Q: The target is arsenate reductase from Planctomycetia.

Target sequence: MAKKIDWMYQRKSCVTCQRARDYLEAVESPIKESVDAVKIRYSTAEALALLEGMNQMIASKGKNIVKFDLKKDRPDDETLLAHLMGPTGNLRAPTAKVGKTLLVGFSEETYKDVVG

Starting minibinder: GWENSPEYRRKSARVHRAARALGMTEVMDFKAAIDEIENMSDAELRDFIREAVLMSADNKGVTLSPAVVEVLIDMYFEVFDFMREERRRARQ

Predicted structure:
Amino acid sequence: MAKKIDWMYQRKSCVTCQRARDYLEAVESPIKESVDAVKIRYSTAEALALLEGMNQMIASKGKNIVKFDLKKDRPDDETLLAHLMGPTGNLRAPTAKVGKTLLVGFSEETYKDVVG
Amino acid sequence: GWENSPEYRRKSARVHRAARALGMTEVMDFKAAIDEIENMSDAELRDFIREAVLMSADNKGVTLSPAVVEVLIDMYFEVFDFMREERRRARQ
Repeated sequence: MAKKIDWMYQRKSCVTCQRARDYLEAVESPIKESVDAVKIRYSTAEALALLEGMNQMIASKGKNIVKFDLKKDRPDDETLLAHLMGPTGNLRAPTAKVGKTLLVGFSEETYKDVVG
Repeated sequence: GWENSPEYRRKSARVHRAARALGMTEVMDFKAAIDEIENMSDAELRDFIREAVLMSADNKGVTLSPAVVEVLIDMYFEVFDFMREERRRARQ
């Protein structure tokens, strides 16, 4: 049974975001809250605040997947920001909260593992 | 509308081919973007495109030289500028 998406940062014109939305529609995972990345930017401080209460962050770029255990082996903020922020200094899209896991970027493998 | 225009098809096909050659076959959805960009200045539109191009490359793990980024921005700008002009004409 697929988990729900508690919060998602995305842009309608972003094709990577569309891949995430298509996956979620296919597994019937509803998105409870969605933030429009065209209208709202997340600075470094705001991006780090998304990790409050999270146990894990999983960041995907292409086929590269990196997992961070935020409770037992939390890296420094510089390392976290290197995976949270895009090349223009804004939070990467898509980014999603699923339970206590923050998913940055899109990978079908990661979404299948975490969402179902 | 602009979707059926031969000029839109030629311009969009050209930039899609360029992006695909660079490993970035999926940069942005033009139809989804038109409402977002219609009131942007040219400078704002170029910034919007830069964000999309760089984000797409980053998401794909592709490294682009600054010169290549500027070429892609120009090509996407031509598509969006045509789309804005056609939409403006249709609303008169």

A: All structures and outcomes here are computed predictions, not binding measurements.

Q: What comes of changing the binder's glutamate 51 to asparagine, alanine 52 to glutamine and lysine 60 to tyrosine?

A: All sit in helix 3. Glu51 bonds with target Arg11 and Thr88, Ala52 grazes Arg11, and Lys60 lies near the target's like-charged Arg19. The design is inferior by the score. It has no reliable pose, so contacts cannot explain why.

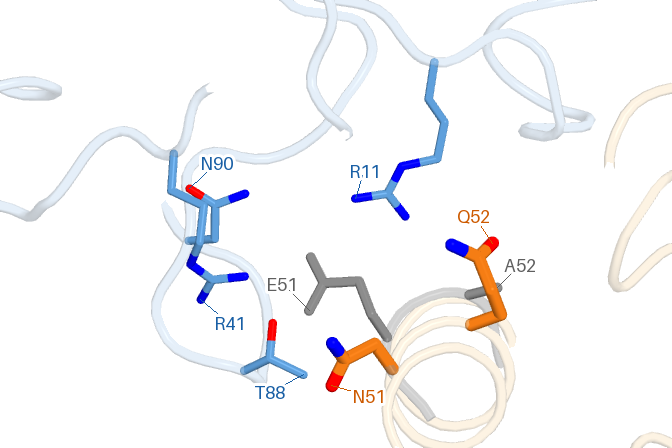
Glutamate 51 to asparagine and alanine 52 to glutamine, with old side chains gray, new ones orange, and target Arg11, Arg41 and Thr88 blue. Throughout, dashed lines are the polar contacts of just the one model drawn; the discussion ignores those that don't recur across predictions.

Q: And alanine 52 to glutamine and lysine 60 to tyrosine with methionine 55 to aspartate?

A: Met55, also in helix 3, rests against target Arg92. This design is superior by the score and becomes the parent sequence. Asp55 forms a salt bridge and Gln52 a hydrogen bond with target Arg11, while Tyr60 makes no lasting contact. Giving that arginine polar partners probably helps.

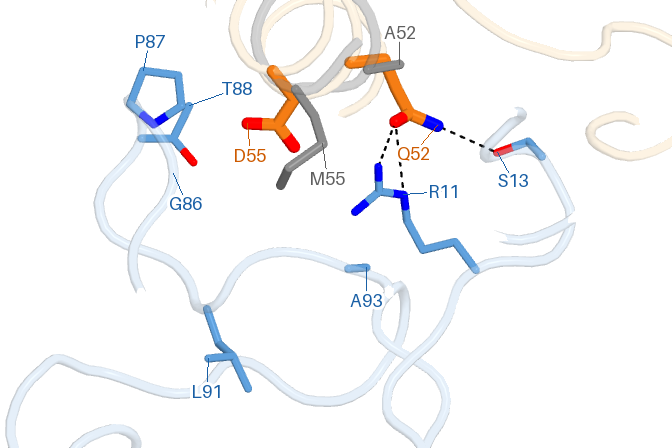
Methionine 55 to aspartate and alanine 52 to glutamine, near target Arg11.

Q: What about phenylalanine 48 to leucine and aspartate 55 to isoleucine?

A: Phe48, in helix 3, brushes target Ser13 and Val38; Asp55 pairs with target Arg11. By the score, the result is far inferior. Leu48 meets target Arg11 and Ile55 target Pro87, but Arg11 loses its bonds to binder positions 52 and 55, which hydrocarbon contacts apparently cannot replace.

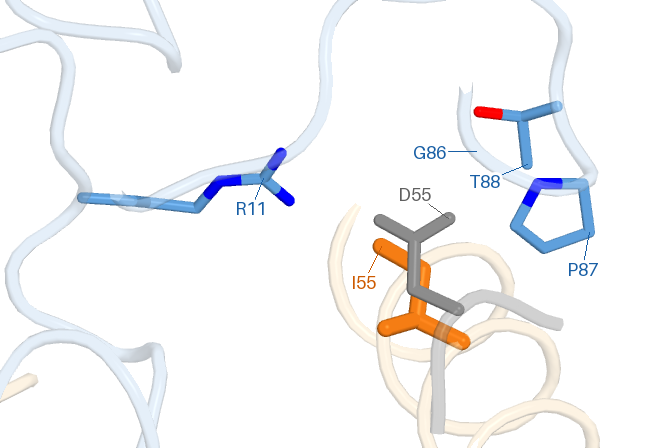
Aspartate 55 to isoleucine, with target Arg11 and Pro87.

Q: How do aspartate 29 to tyrosine and glutamate 36 to valine fare?

A: Loop residue Asp29 bonds backbone to backbone with target Ser13. Glu36, in helix 2, hydrogen-bonds to target Lys12 and Ser13. The pair is inferior by the score. Tyr29 keeps the backbone bond, but Val36 only skims target Val38, suggesting that the glutamate's bonds are missed.

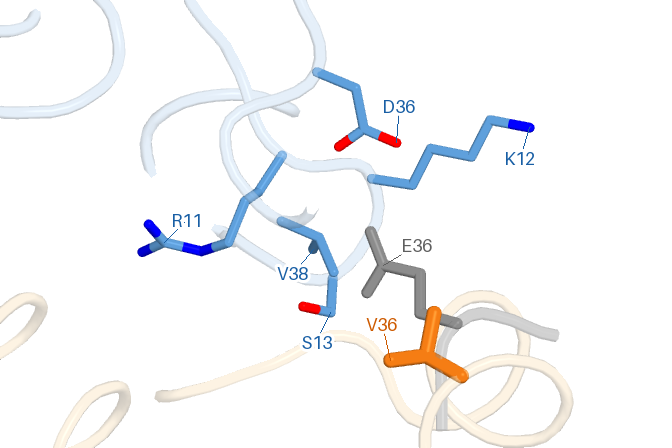
Glutamate 36 to valine, beside target Lys12, Ser13 and Val38.

Q: Suppose the substitutions are alanine 33 to tyrosine and leucine 54 to valine?

A: Ala33, in helix 2, scarcely reaches target Ser13; Leu54, in helix 3, lies against target Pro87 and Thr88. This proves far inferior by the score. Tyr33 bonds to Ser13's backbone while binder Asp29 lets go, and Val54 retains only Pro87. The bulky ring may displace the binder's loop.

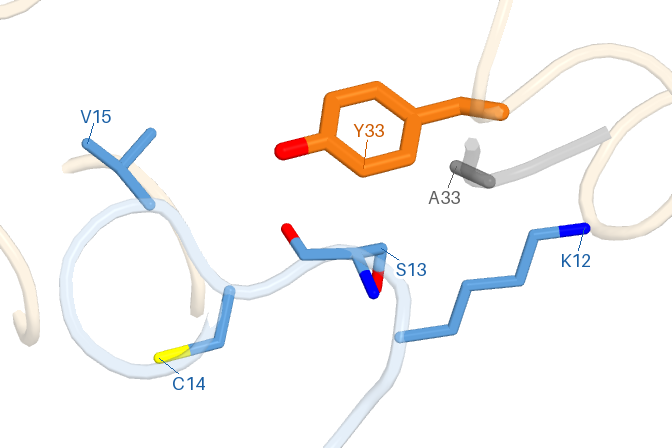
Alanine 33 to tyrosine, beside target Ser13.

Q: What of glutamate 36 to leucine, glutamine 52 to tryptophan and leucine 54 to tyrosine?

A: On the target, Glu36 holds Lys12 and Ser13, Gln52 holds Arg11, and Leu54 covers Pro87 and Thr88. The score rates this design far inferior. No dependable pose emerges, perhaps because two polar anchors go at once.

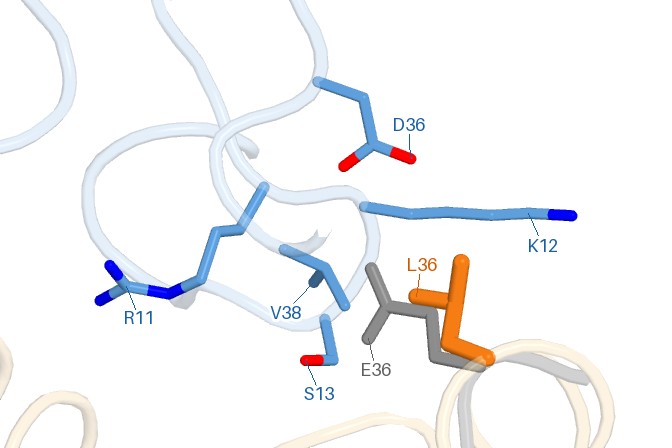
Glutamate 36 to leucine, with target Lys12 and Ser13.

Q: And glutamate 51 to asparagine with glutamine 52 to asparagine?

A: Glu51 now salt-bridges target Arg41 and hydrogen-bonds to target Thr88 and Asn90; Gln52 bonds to target Arg11. The design is inferior by the score. Asn52 keeps that bond and adds target Ser13, whereas Asn51 merely touches Thr88, so lost reach at 51 is a plausible cause.

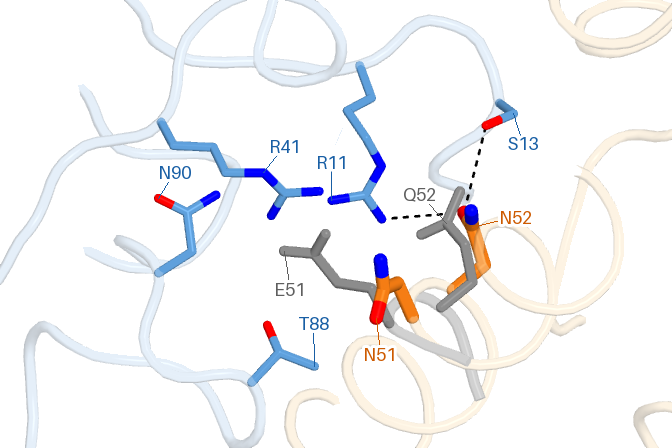
Glutamate 51 and glutamine 52 to asparagine, with target Arg11, Arg41 and Thr88.

Q: What is the effect of glutamate 36 to histidine, glutamate 51 to glutamine and asparagine 59 to tyrosine?

A: Glu36 bonds to target Lys12 and Ser13, and Glu51 to target Arg41, Thr88 and Asn90. Asn59, in helix 3, just reaches target Thr16, Lys61, Gly62 and Arg92. The score places this design far inferior to the parent sequence. Its pose is too uncertain to give contacts, though losing both glutamates may be a factor.

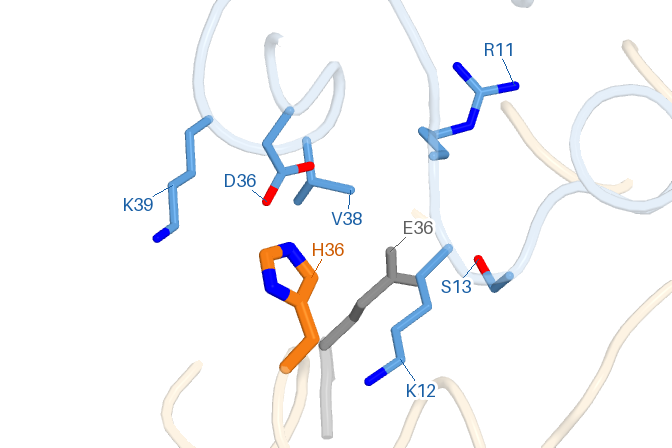
Glutamate 36 to histidine, with target Lys12, Ser13 and Val38.

Q: How about valine 27 to methionine and glutamate 51 to aspartate?

A: Loop residue Val27 grazes target Val15, and Glu51 bonds with target Arg41, Thr88 and Asn90. By the score, this is inferior to the parent sequence. Met27 adds no contact, and Asp51 only rests against Thr88. The charge is unchanged, which again points to length at 51.

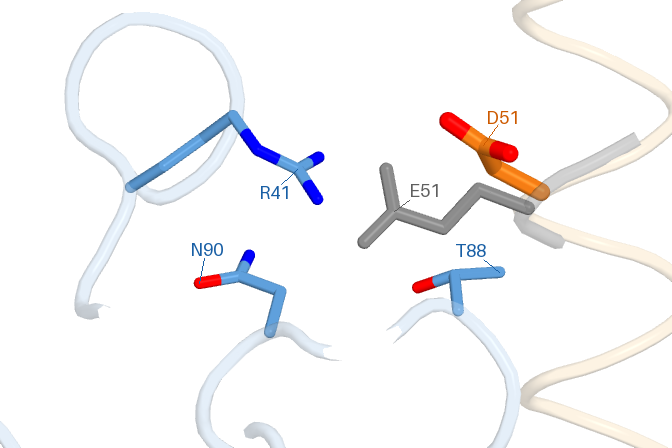
Glutamate 51 to aspartate, with target Arg41, Thr88 and Asn90.

Q: What follows from methionine 28 to phenylalanine and leucine 54 to glutamate?

A: Met28, in the loop, lightly touches target Ser13 and Val15; Leu54 covers target Pro87 and Thr88. Far superior by the score, this becomes the parent sequence. Both new residues keep those contacts, and binder Val27 gains a backbone bond with target Val15. The loop may sit better, but neither substitution can be credited alone.

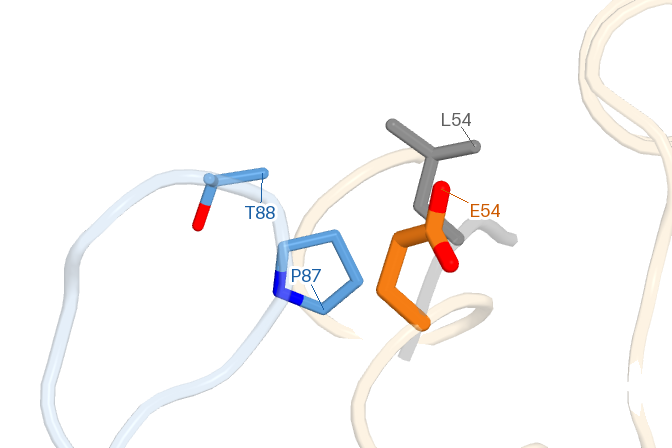
Leucine 54 to glutamate, beside target Pro87 and Thr88.

Q: And aspartate 29 to leucine with glutamate 36 to aspartate?

A: Both original residues hydrogen-bond to target Ser13, Asp29 through its backbone. The outcome is inferior by the score. Leu29 keeps its bond and adds contact with target Val15 and Gln18. Binder Asp36, probably too short, loses Ser13 while staying near the target's own negative Asp36.

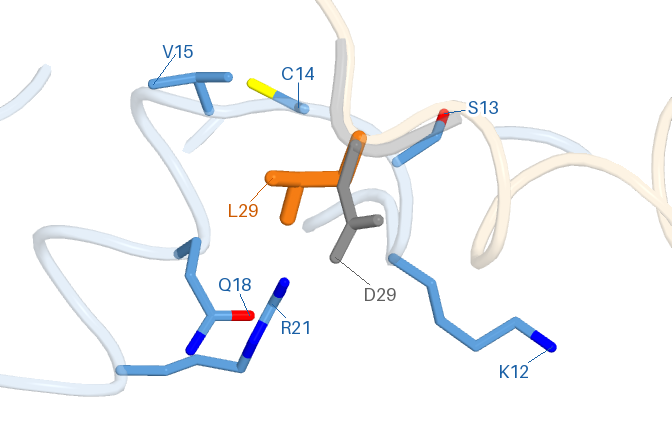
Aspartate 29 to leucine, with target Ser13, Val15 and Gln18.

Q: What about alanine 33 to methionine, aspartate 55 to glycine and aspartate 58 to lysine?

A: Ala33 skims target Ser13, Asp55 bonds with target Arg11 and Ala93, and Asp58, in helix 3, leans on target Arg92. The combination is far inferior by the score and cannot be placed reliably. Removing acids beside two arginines is probably costly, and glycine may loosen the helix.

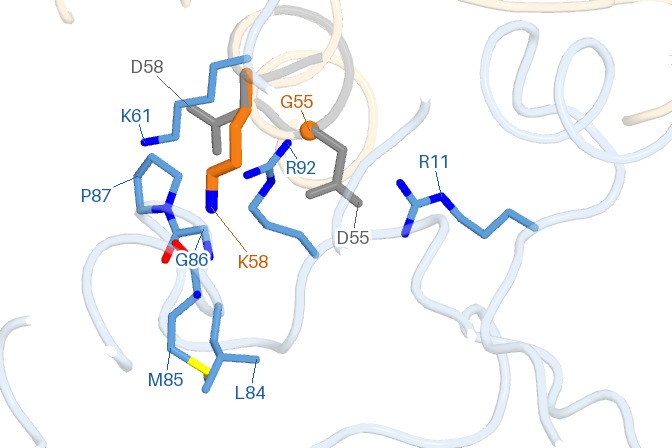
Aspartate 58 to lysine and aspartate 55 to glycine, overlaid on the parent pose near target Arg11 and Arg92.

Q: How do glutamate 26 to aspartate and phenylalanine 28 to tryptophan do?

A: In the loop, Glu26 rests on target Val15, and Phe28 brushes target Ser13 and Val15. By the score, the design is far inferior. Asp26 keeps its contact and Trp28 bonds to Ser13's backbone, but binder Val27 loses its backbone bond to Val15. The larger ring may shift the loop.

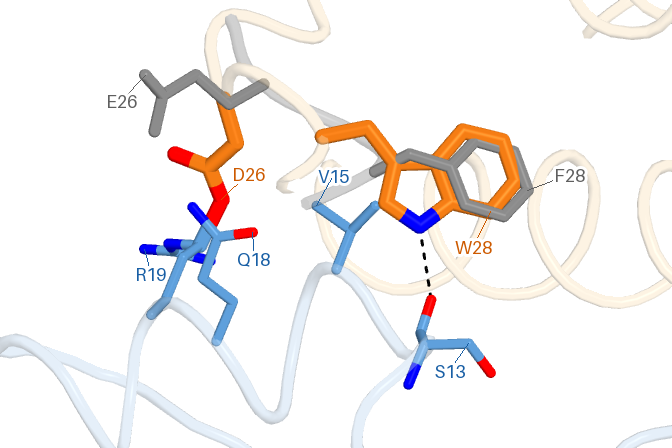
Phenylalanine 28 to tryptophan and glutamate 26 to aspartate near target Ser13 and Val15, with the old binder overlaid on the new pose.

Q: And glutamate 36 to methionine, aspartate 58 to arginine and asparagine 59 to aspartate?

A: Glu36 bonds to target Ser13 and Asp58 touches target Arg92. Asn59 now bonds with target Gly62, Arg92 and Ala93. This comes out far inferior by the score, without a trustworthy pose. Lost hydrogen bonds and repulsion from Arg92 could both contribute.

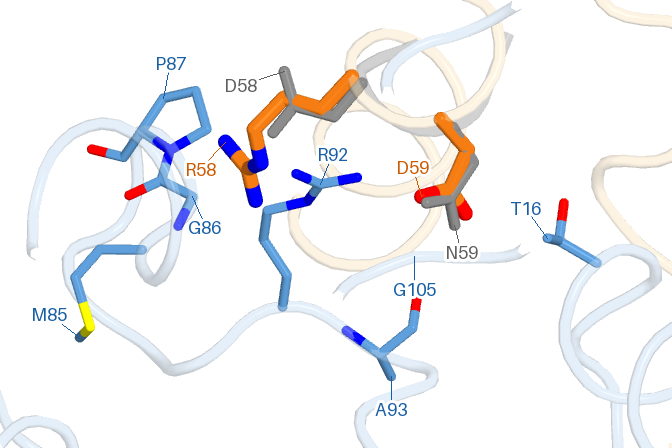
Asparagine 59 to aspartate and aspartate 58 to arginine, overlaid on the parent pose near target Thr16 and Arg92.

Q: What happens with phenylalanine 48 to tyrosine, aspartate 58 to glutamate and tyrosine 60 to serine?

A: Phe48 contacts target Val38, Asp58 contacts target Arg92, and Tyr60 now bonds to target Arg19. The design is about level by the score, so the parent sequence stays. Tyr48 bonds to target Ser13 and Glu58 salt-bridges target Lys61, while Ser60 loses Arg19. Gains and losses may cancel.

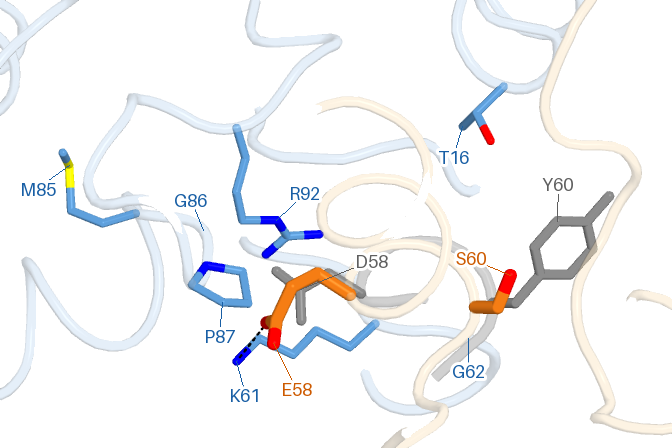
Aspartate 58 to glutamate and tyrosine 60 to serine, with target Lys61, Gly62 and Arg92.

Q: What about glutamate 51 to lysine and valine 62 to arginine?

A: Glu51 bonds with target Arg41 and Thr88; loop residue Val62 has no stable contact. The result is superior by the score and becomes the parent sequence. Lys51 lies against target Asn90, near like-charged Arg41, and Arg62 finds no steady partner. Their contacts do not explain the gain, though new bonds from binder Glu54 to target Thr88 and binder Glu36 to target Lys12 may contribute.

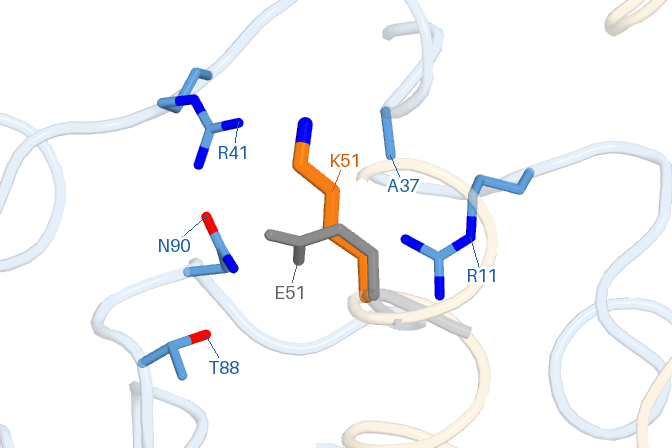
Glutamate 51 to lysine, with target Arg41, Thr88 and Asn90.

Q: And glutamate 36 to tryptophan with tyrosine 60 to glycine?

A: Glu36 bonds to target Lys12 and Ser13, while Tyr60 now just grazes target Gly62. The score marks this as far inferior. The binder adopts a different pose, with Trp36 against target Lys61, Pro87 and Arg92 and no lasting contact for Gly60. Losing the glutamate anchor plausibly permits the move.

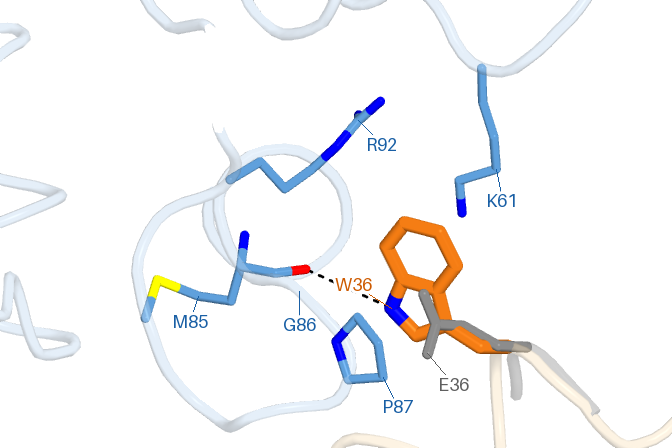
Glutamate 36 to tryptophan near target Lys61, Pro87 and Arg92, with the old binder overlaid on the new pose.

Q: Which design is best overall?

A: It carries Phe28, Lys51, Gln52, Glu54, Asp55, Tyr60 and Arg62, has a confidently predicted interface, and is far superior to the start by the score.

Its sequence: GWENSPEYRRKSARVHRAARALGMTEVFDFKAAIDEIENMSDAELRDFIRKQVEDSADNYGRTLSPAVVEVLIDMYFEVFDFMREERRRARQ

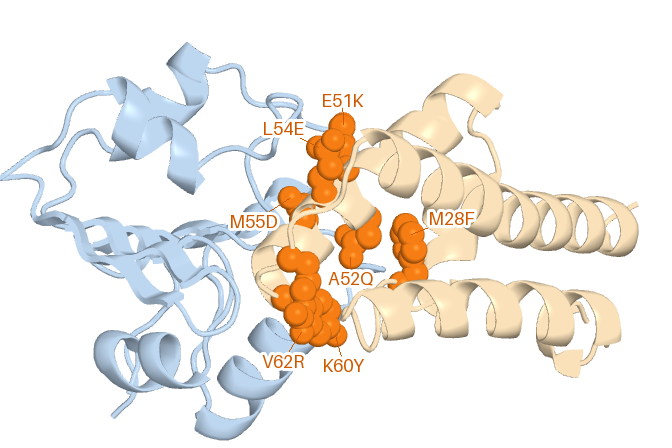
The final complex, with the target pale blue, the binder pale orange and the substituted side chains as orange spheres.

Q: What does this target want from a binder?

A: The predictions favor a loop whose backbone, at binder positions 27 and 29, bonds to target Val15 and Ser13, with Glu36 reaching target Lys12 and Ser13. Along helix 3, they favor Gln52 and Asp55 as polar partners for target Arg11, Glu54 beside target Pro87 and Thr88, an acid at 58 near target Arg92, and Asn59 bonding to target Gly62, Arg92 and Ala93. Position 51 seems to suit a long side chain of either charge.

They disfavor replacing Glu36, shortening residue 51, removing the acid at 55, a positive charge at 58, bulk at 33 and tryptophan at 28. Because the substitutions come in groups, each preference remains an inference.